# Designing a minibinder against a bacterial MaoC family dehydratase

Target, a bacterial MaoC family dehydratase: MVPARQGPLPLLRGARGCRGQEARHRGLRRDGRAEPVSKVAGKTYPQVETRLEADHVRAFAEAIGADPQAGVPPTYAAVYALFSTAVQLYGDEDAAVDFQHLLHSEQEFSWTRHPEVGETVLARGRVEEDVERRNLRFLTYATSVDSGGEPLCSSRMVNVIRG

Starting minibinder: MSVRRRVLRLFIIFFALARVLRDEPLVRTAPDVTVKIRFLRDPFENDDGNFDFEFEVTRGGYTYRRYVTINLDELVRRR

Folding the sequences together gives this model.
């Protein structure tokens, strides 16, 4: 049995379901190649509300070894600015994320301020990029977070998925 | 990979990220704080059953490495 990790693997998903429509569009092409793999590039998901509940924030702080009396740990952004919207992407059949071959390549968080206990924030996720290079899928997902109409945090992750 | 194993893998990654960010005290200061974390290798279960992470952390124009090991028994004990 030859291990698949020794060489580049073909991306199996490129053949599914796009030939009829894509063939017609390719007759009007901007370059000479078909790009059939993404149904979700540029897609924006519904807004998700998170209230930073005191007991949940405290439990989170205790779980990660932070001081539960010091307010909202900065890492709580993983809750309101990452997982809140990532479940929408990972549950989207059109995104077809293959967790078995997924690597979490990059994670970025940016704050203008940290939310406070009791505050309600609104998060919205968007697929910034979904491209294939050398049998790897690079899926970039960004979340913007607002409170009272003002931005306070954003996150960006890159998942690399082998076919 | 089962749904249970996929969920567990996500929790382990989340906990490793939380450990890296917890140890970055300047993250608590706003405004314009940005932290970028790059996974330098695929996290693997090592021979002892722990999960090893090698991160590159970029903040304020400076880039440095962090190594994190997550033990599943440690996660259970924190409950």
């Amino acid at each position: 049995m030859v291990p698949a990790r020794q060489g580049p693997l073909p991306l199996l998903r490129g053949a599914r379901g796009c030939r009829g429509q894509e063939a017609r569009h390719r007759g009007l092409r901007r370059d000479g190649r078909a790009e059939p793999v993404s149904k979700v590039a540029g897609k924006t998901y519904p807004q998700v509300e998170t209230r930073l509940e005191a007991d949940h924030v405290r439990a989170f702080a205790e779980a990660i070894g932070a001081d539960p009396q010091a307010g909202v740990p900065p890492t709580y952004a993983a809750v309101y600015a990452l997982f809140s919207t990532a479940v929408q992407l990972y549950g989207d059949e059109d995104a077809a994320v293959d967790f078995q071959h997924l690597l979490h390549s990059e994670q970025e968080f940016s704050w203008t301020r940290h939310p406070e206990v009791g505050e309600t924030v609104l998060a919205r996720g968007r697929v910034e990029e979904d491209v294939e290079r050398r049998n790897l899928r690079f899926l970039t997902y960004a979340t913007s977070v607002d409170s009272g109409g003002e931005p306070l945090c954003s996150s960006r992750m890159v998942n690399v998925i082998r076919g | 990979m089962s749904v249970r194993r996929r969920v567990l893998r996500l929790f382990i990654i989340f906990f490793a990220l939380a450990r890296v960010l917890r140890d970055e005290p300047l993250v608590r200061t706003a405004p314009d704080v940005t932290v970028k974390i790059r996974f330098l290798r695929d996290p693997f279960e090592n021979d002892d059953g722990n999960f090893d992470f090698e991160f590159e952390v970029t903040r304020g124009g400076y880039t440095y490495r962090r190594y994190v090991t997550i033990n599943l028994d440690e996660l259970v004990r924190r409950r």

All structures and binding outcomes here are computed predictions, and none has been tested by experiment.

Variant 1. Changing binder alanine 18 to arginine and valine 35 to alanine is predicted to weaken binding greatly relative to the template, meaning the best design so far (here, the starting one). In the template, Ala18 in the first helix rests against target Ile64, and Val35 in the first strand pairs its backbone with target Phe109. The variant cannot be placed reliably on the target. A long, charged arginine may suit that nonpolar spot poorly, but either substitution could be responsible, and both are dropped.

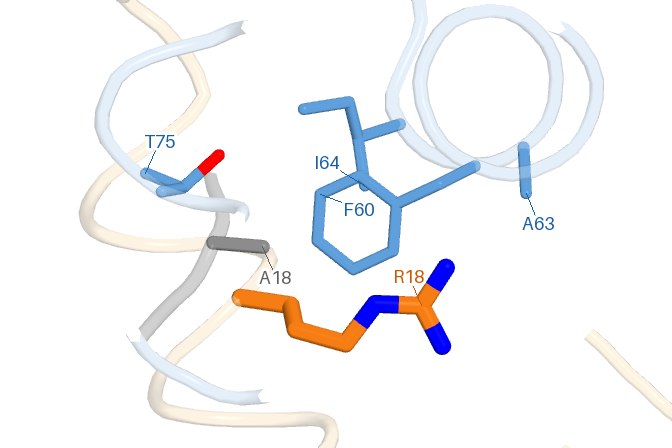
Alanine 18 to arginine near target Phe60, Ala63, Ile64 and Thr75, with the old side chain gray, the new one orange and target residues blue. Each close-up shows one of several predicted models, with close polar atoms joined by dashes; some don't hold up in repeat predictions, and the text doesn't count them.

Variant 2. Arginine 6 to lysine with arginine 9 to leucine, both in the first helix, is computed to be about level with the template. Lys6 lies against target Phe99 as arginine did, while Leu9 gives up a hydrogen bond to the backbone of target Leu102 and finds no lasting partner. That bond appears dispensable. The template stays.

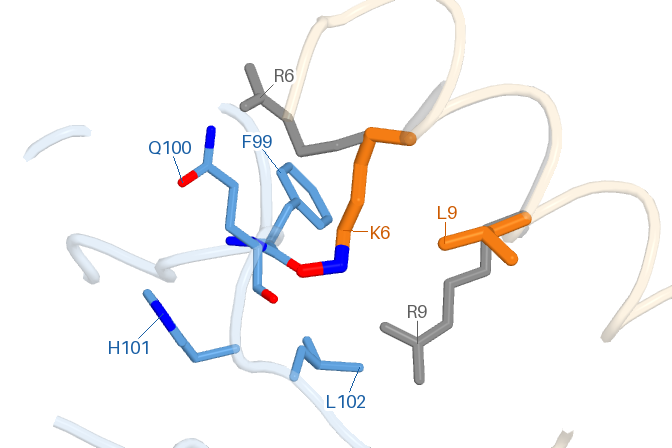
Arginine 6 to lysine and arginine 9 to leucine by target Phe99, Gln100, His101 and Leu102, with the old binder overlaid on the new pose.

Variant 3. Calculations indicate that arginine 78 to asparagine is roughly neutral toward complex formation. This loop residue near the binder's C-terminus has no consistent target contact as arginine and only grazes target Ala63 as asparagine, so there is probably little to gain or lose. Arg78 is retained.

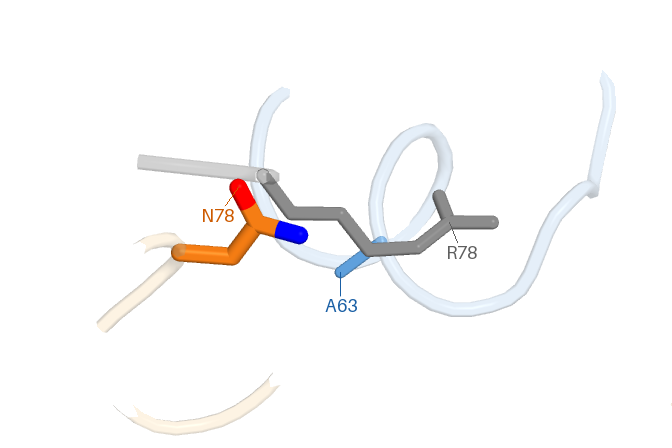
Arginine 78 to asparagine near target Ala63, with the old binder overlaid.

Variant 4. With phenylalanine 39 to leucine, predicted association is favored over the template. This strand residue keeps its backbone pairing with target Ser105 but trades contact with target His104 for Leu103. The binder shifts: its Phe14 reaches His104 and its Phe11 reaches target Phe83, while its Arg6 and Arg9 lose their partners. The gain may come from this reseating more than from leucine itself. The variant becomes the template.

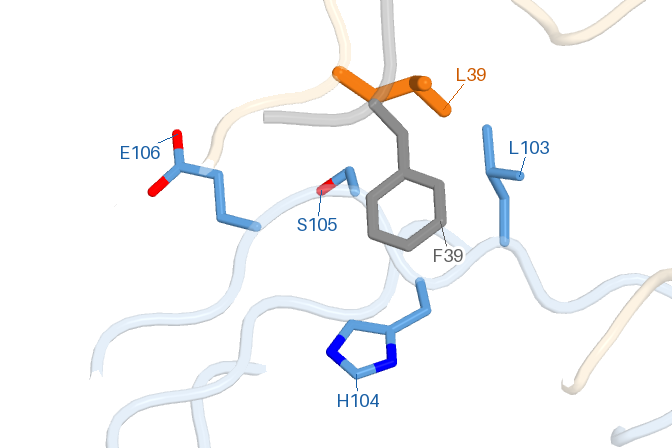
Phenylalanine 39 to leucine beside target Leu103, His104, Ser105 and Glu106.

Variant 5. With alanine 18 to isoleucine and leucine 21 to methionine, the binder's modelled hold tightens. Both sit in the first helix. Ile18 stays against target Ile64 but leaves Thr75, while Met21 extends beyond leucine's contact with Thr75 to target Pro74 and Trp111. Binder Arg9 also engages target Leu103 and the His104 backbone. Fuller coverage of a largely nonpolar surface is a plausible explanation, though neither substitution can be credited alone. Both carry forward.

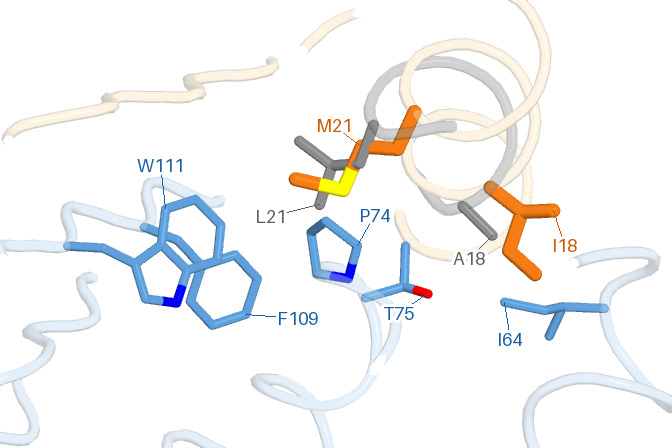
Alanine 18 to isoleucine and leucine 21 to methionine among target Ile64, Pro74, Thr75, Phe109 and Trp111.

Variant 6. Arginine 9 to isoleucine with phenylalanine 14 to histidine sharply weakens predicted binding. Ile9 loses arginine's contacts with target Leu103 and His104. Phe14 had nestled among target Ala78, Leu82, Phe83 and His104, whereas the more polar histidine keeps only Ala78 and Phe83. The binder moves, and its Ile13 and Leu17 also lose contacts. The helix seems less well seated, but the two substitutions cannot be separated. Neither is kept.

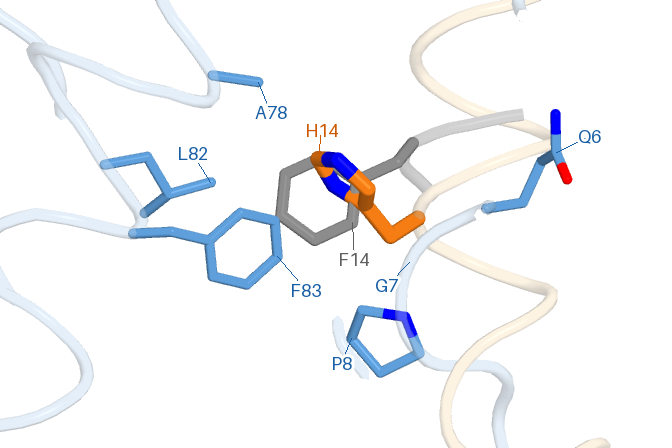
Phenylalanine 14 to histidine near target Ala78, Leu82 and Phe83, with the old binder overlaid.

Variant 7. The computed ranking puts valine 35 to histidine with arginine 38 to glutamine far below the template. His35 preserves the backbone pairing with target Phe109 and adds contact with Trp111, while Gln38 only skims target Ser105 and Glu106, where arginine lay against Glu106. The pose changes, costing helix contacts at binder Arg9 and Ile13. Crowding at 35 or lost charge at 38 could contribute, and the template is unchanged.

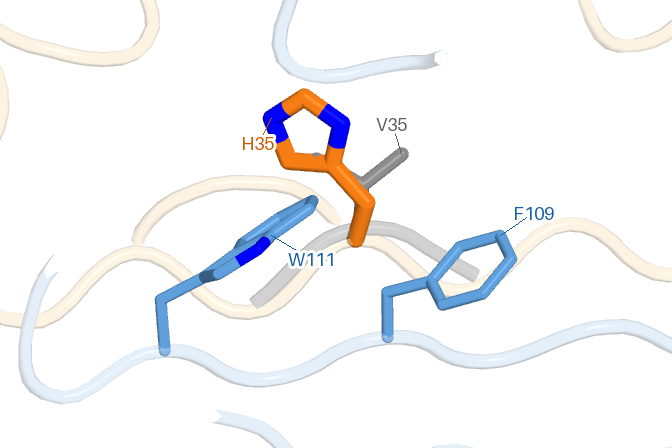
Valine 35 to histidine beside target Phe109 and Trp111, with the old binder overlaid.

Variant 8. Calculations indicate that leucine 17 to asparagine strongly disfavors complex formation. From the first helix, Leu17 covers target Gln107 and Phe109, but Asn17 merely brushes His104 and Gln107, and the binder repositions. This single substitution suggests that a hydrophobic side chain is needed here: a polar amide sheds water at a cost and offers little nonpolar surface in return. Leu17 stays.

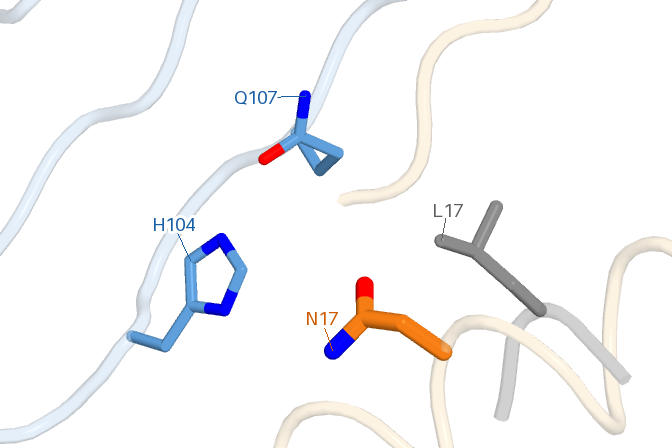
Leucine 17 to asparagine near target His104 and Gln107, with the old binder overlaid.

Variant 9. For the binder carrying arginine 38 to isoleucine, predicted association is disfavored relative to the template. Both side chains touch target Glu106, but the binder shifts, separating its Arg9 from target Leu103 and His104 and its Val33 from target Trp111. A positive charge near the glutamate may help, which would also fit variant 7, although no salt bridge from Arg38 is modelled. Arginine remains.

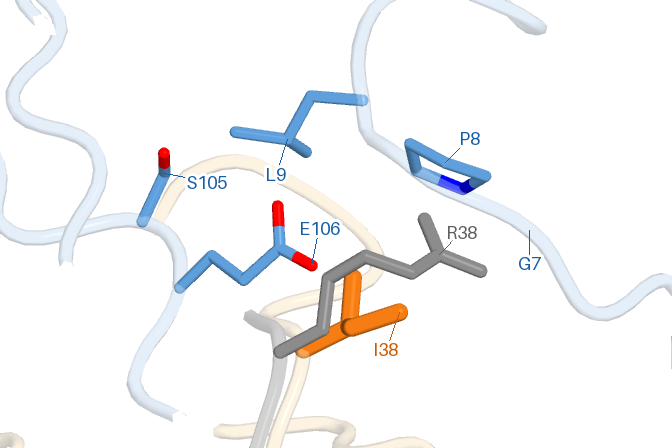
Arginine 38 to isoleucine near target Ser105 and Glu106, with the old binder overlaid.

Variant 10. With isoleucine 18 to methionine and proline 31 to aspartate, the expected hold loosens. Met18 still meets target Ile64, and loop position 31 has no stable target contact before or after. The binder shifts and its Arg9 again disengages. The contacts at the substituted positions do not explain the decline, and both changes are discarded.

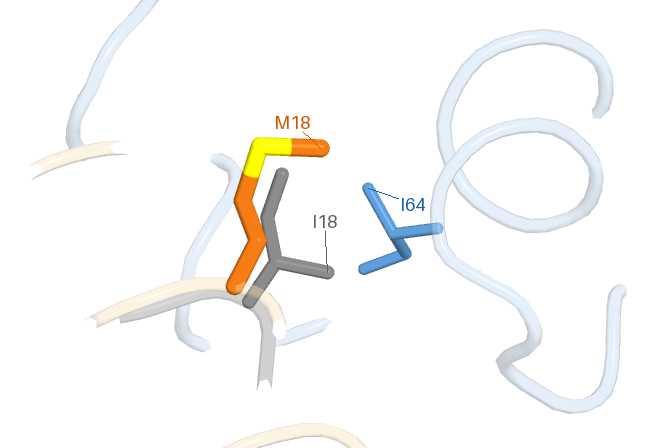
Isoleucine 18 to methionine against target Ile64, with the old binder overlaid.

Variant 11. Leucine 10 to arginine with isoleucine 37 to valine strengthens predicted binding. In the first helix, position 10 moves its contact from target Leu102 to Phe99, while the smaller Val37 preserves the strand's backbone pairing with target Gln107. Arginine's long side chain can lie favorably against an aromatic ring, which may help, though its contribution is not isolated. This variant is the new template.

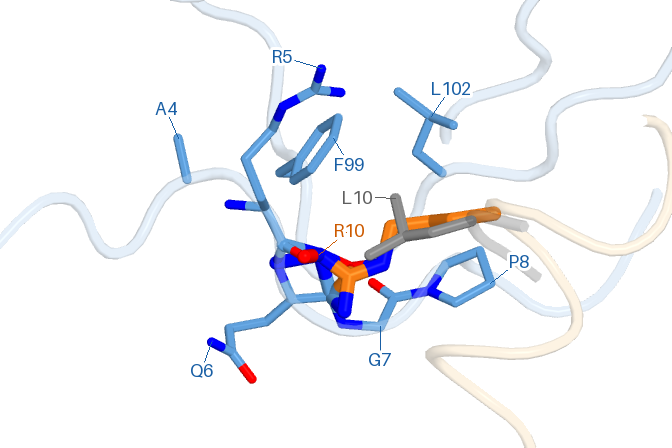
Leucine 10 to arginine near target Phe99 and Leu102.

Variant 12. Lysine 36 to arginine is computed to be about even with the template. Either strand residue lies against target Glu106 and Glu108 and forms a salt bridge with Glu106, so either positive side chain seems to serve. A change in pose costs binder Arg6 its hydrogen bond to target Gln100, with no clear penalty. Lys36 is retained.

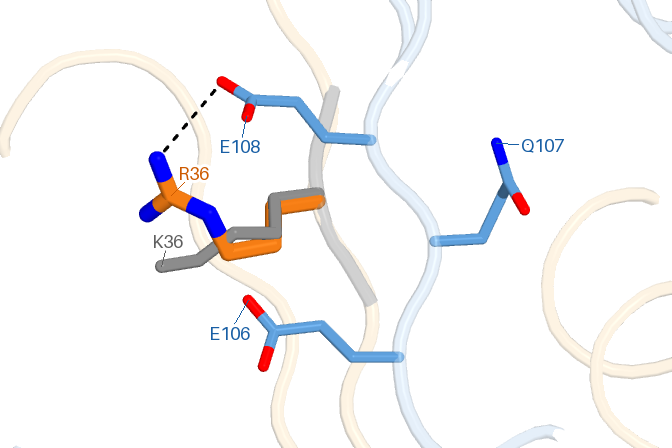
Lysine 36 to arginine beside target Glu106, Gln107 and Glu108.

Variant 13. Calculations indicate that proline 31 to phenylalanine has little effect on complex formation. Both residues make only glancing contact with target Trp111 and Thr112 from the binder's loop, so the aromatic ring apparently finds nothing to fill. The template stands.

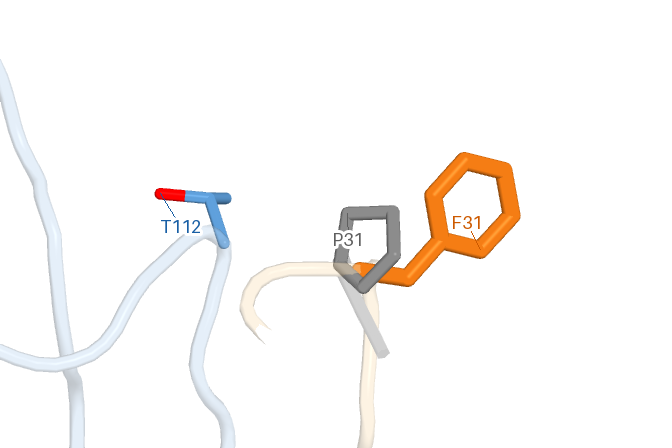
Proline 31 to phenylalanine near target Thr112.

Variant 14. With aspartate 32 to valine, predicted association is about on par with the template. At the start of the strand, Asp32 pairs its backbone with target Trp111. Val32 instead leans on Trp111 and makes a backbone hydrogen bond to target His114. The exchange appears to balance out, and Asp32 stays.

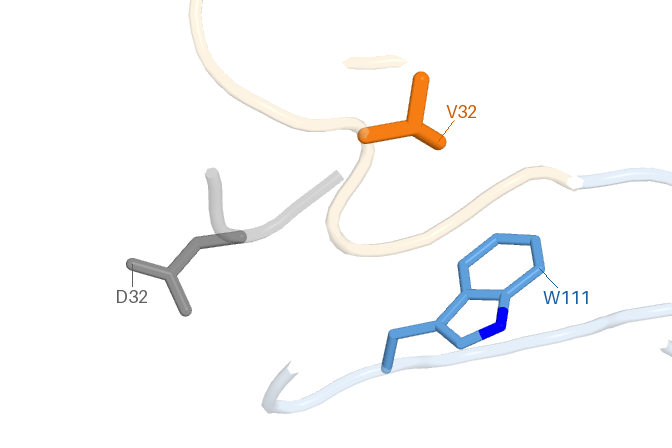
Aspartate 32 to valine beside target Trp111, with the old binder overlaid.

Variant 15. With isoleucine 18 to leucine, the modelled hold slackens. Leu18 touches target Thr75 as well as Ile64, and binder Arg10 and Phe11 gain contacts around target Phe99 and Gln100, but binder Arg6 and Arg9 lose contacts. Since the two side chains are isomers, shape probably matters: isoleucine's branch near the backbone may seat the helix better, which would also fit the methionine in variant 10. Ile18 is kept.

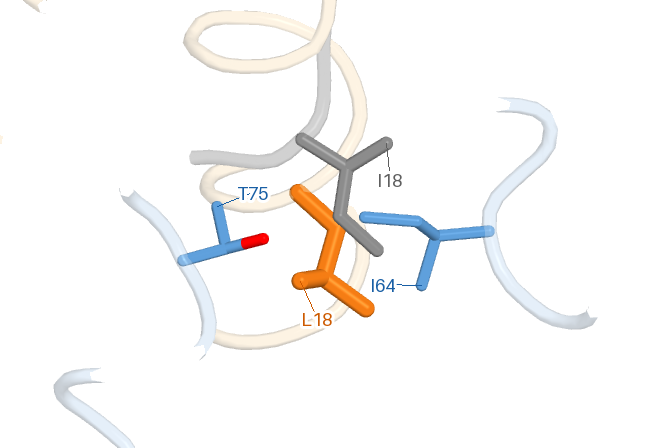
Isoleucine 18 to leucine against target Ile64 and Thr75.

Variant 16. Leucine 39 to phenylalanine is predicted to strengthen binding. Phe39 keeps contact with target Leu103 and Ser105 and reaches target Met1, though the backbone pairing with Ser105 is lost. As the binder shifts, its Arg10 takes over from Arg9 in bonding to the target His104 backbone, its Arg22 meets target Ala66, and its Pro43 meets Leu103. This reverses variant 4, so the better residue at 39 seems to depend on the substitutions made in between. The variant becomes the template.

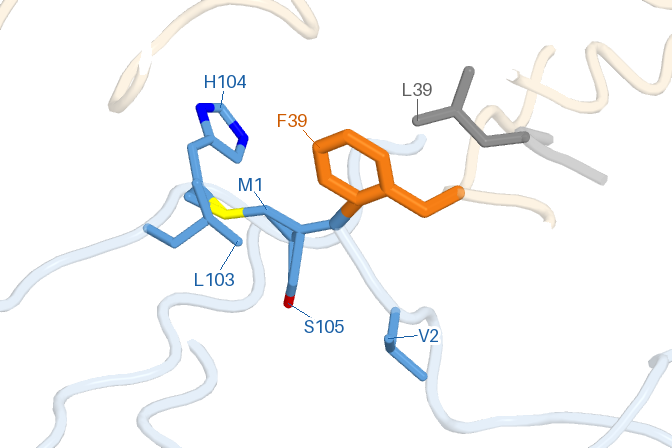
Leucine 39 to phenylalanine near target Met1, Leu103, His104 and Ser105.

Variant 17. The computed ranking puts phenylalanine 14 to histidine with valine 27 to leucine roughly level with the template. His14 loses target Ala78 and Leu82 but stays against Phe83 and His104, adding a hydrogen bond to the latter. In the second helix, Leu27 keeps the backbone hydrogen bond to target His114 but loses Pro74 and Trp111. The new bond, absent in variant 6, may offset the lost packing, so histidine at 14 is not always costly. Neither substitution is adopted.

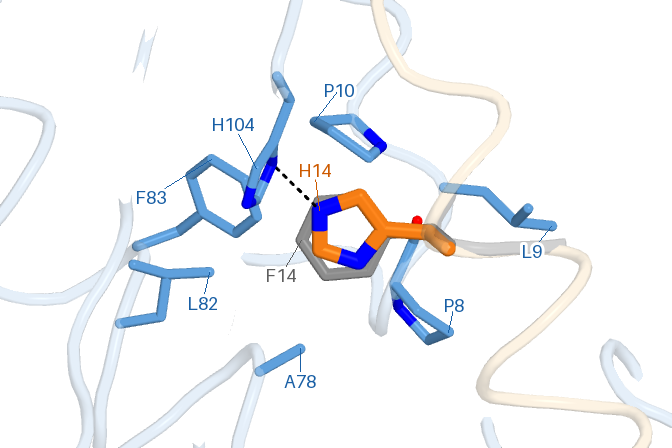
Phenylalanine 14 to histidine near target Ala78, Leu82, Phe83 and His104.

The best design is variant 16, which carries Arg10, Ile18, Met21 and Val37, with the original Phe39 restored. It is predicted to bind far better than the starting design, through a confidently modelled interface.

Final sequence: MSVRRRVLRRFIIFFALIRVMRDEPLVRTAPDVTVKVRFLRDPFENDDGNFDFEFEVTRGGYTYRRYVTINLDELVRRR

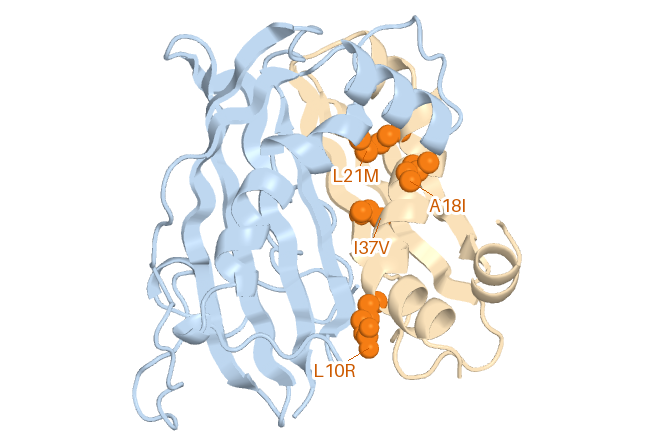
The final complex, with the target pale blue, the binder pale orange and side chains that differ from the start as orange spheres.

For this target, the predictions favor a binder strand whose residues 32, 33, 35 and 37 pair through their backbones with target Trp111, Phe109 and Gln107. Valine serves at 35 and 37, and positive side chains suit 36 and 38, near target Glu106 and Glu108. Position 39 takes a hydrophobic residue by target Leu103 and Ser105, with its best size depending on the rest of the binder.

Along the first helix, the predictions favor leucine at 17 against target Gln107 and isoleucine at 18 against Ile64. With less certainty, they favor methionine at 21 by target Pro74, Thr75 and Trp111, arginine at 10 by Phe99, and an aromatic ring at 14 by Phe83 and His104. They argue against asparagine at 17, leucine at 18 and loss of the charge at 38, and, from paired substitutions only, against arginine or methionine at 18 and alanine or histidine at 35. The single changes tried at 31, 32 and 78 offer no predicted gain.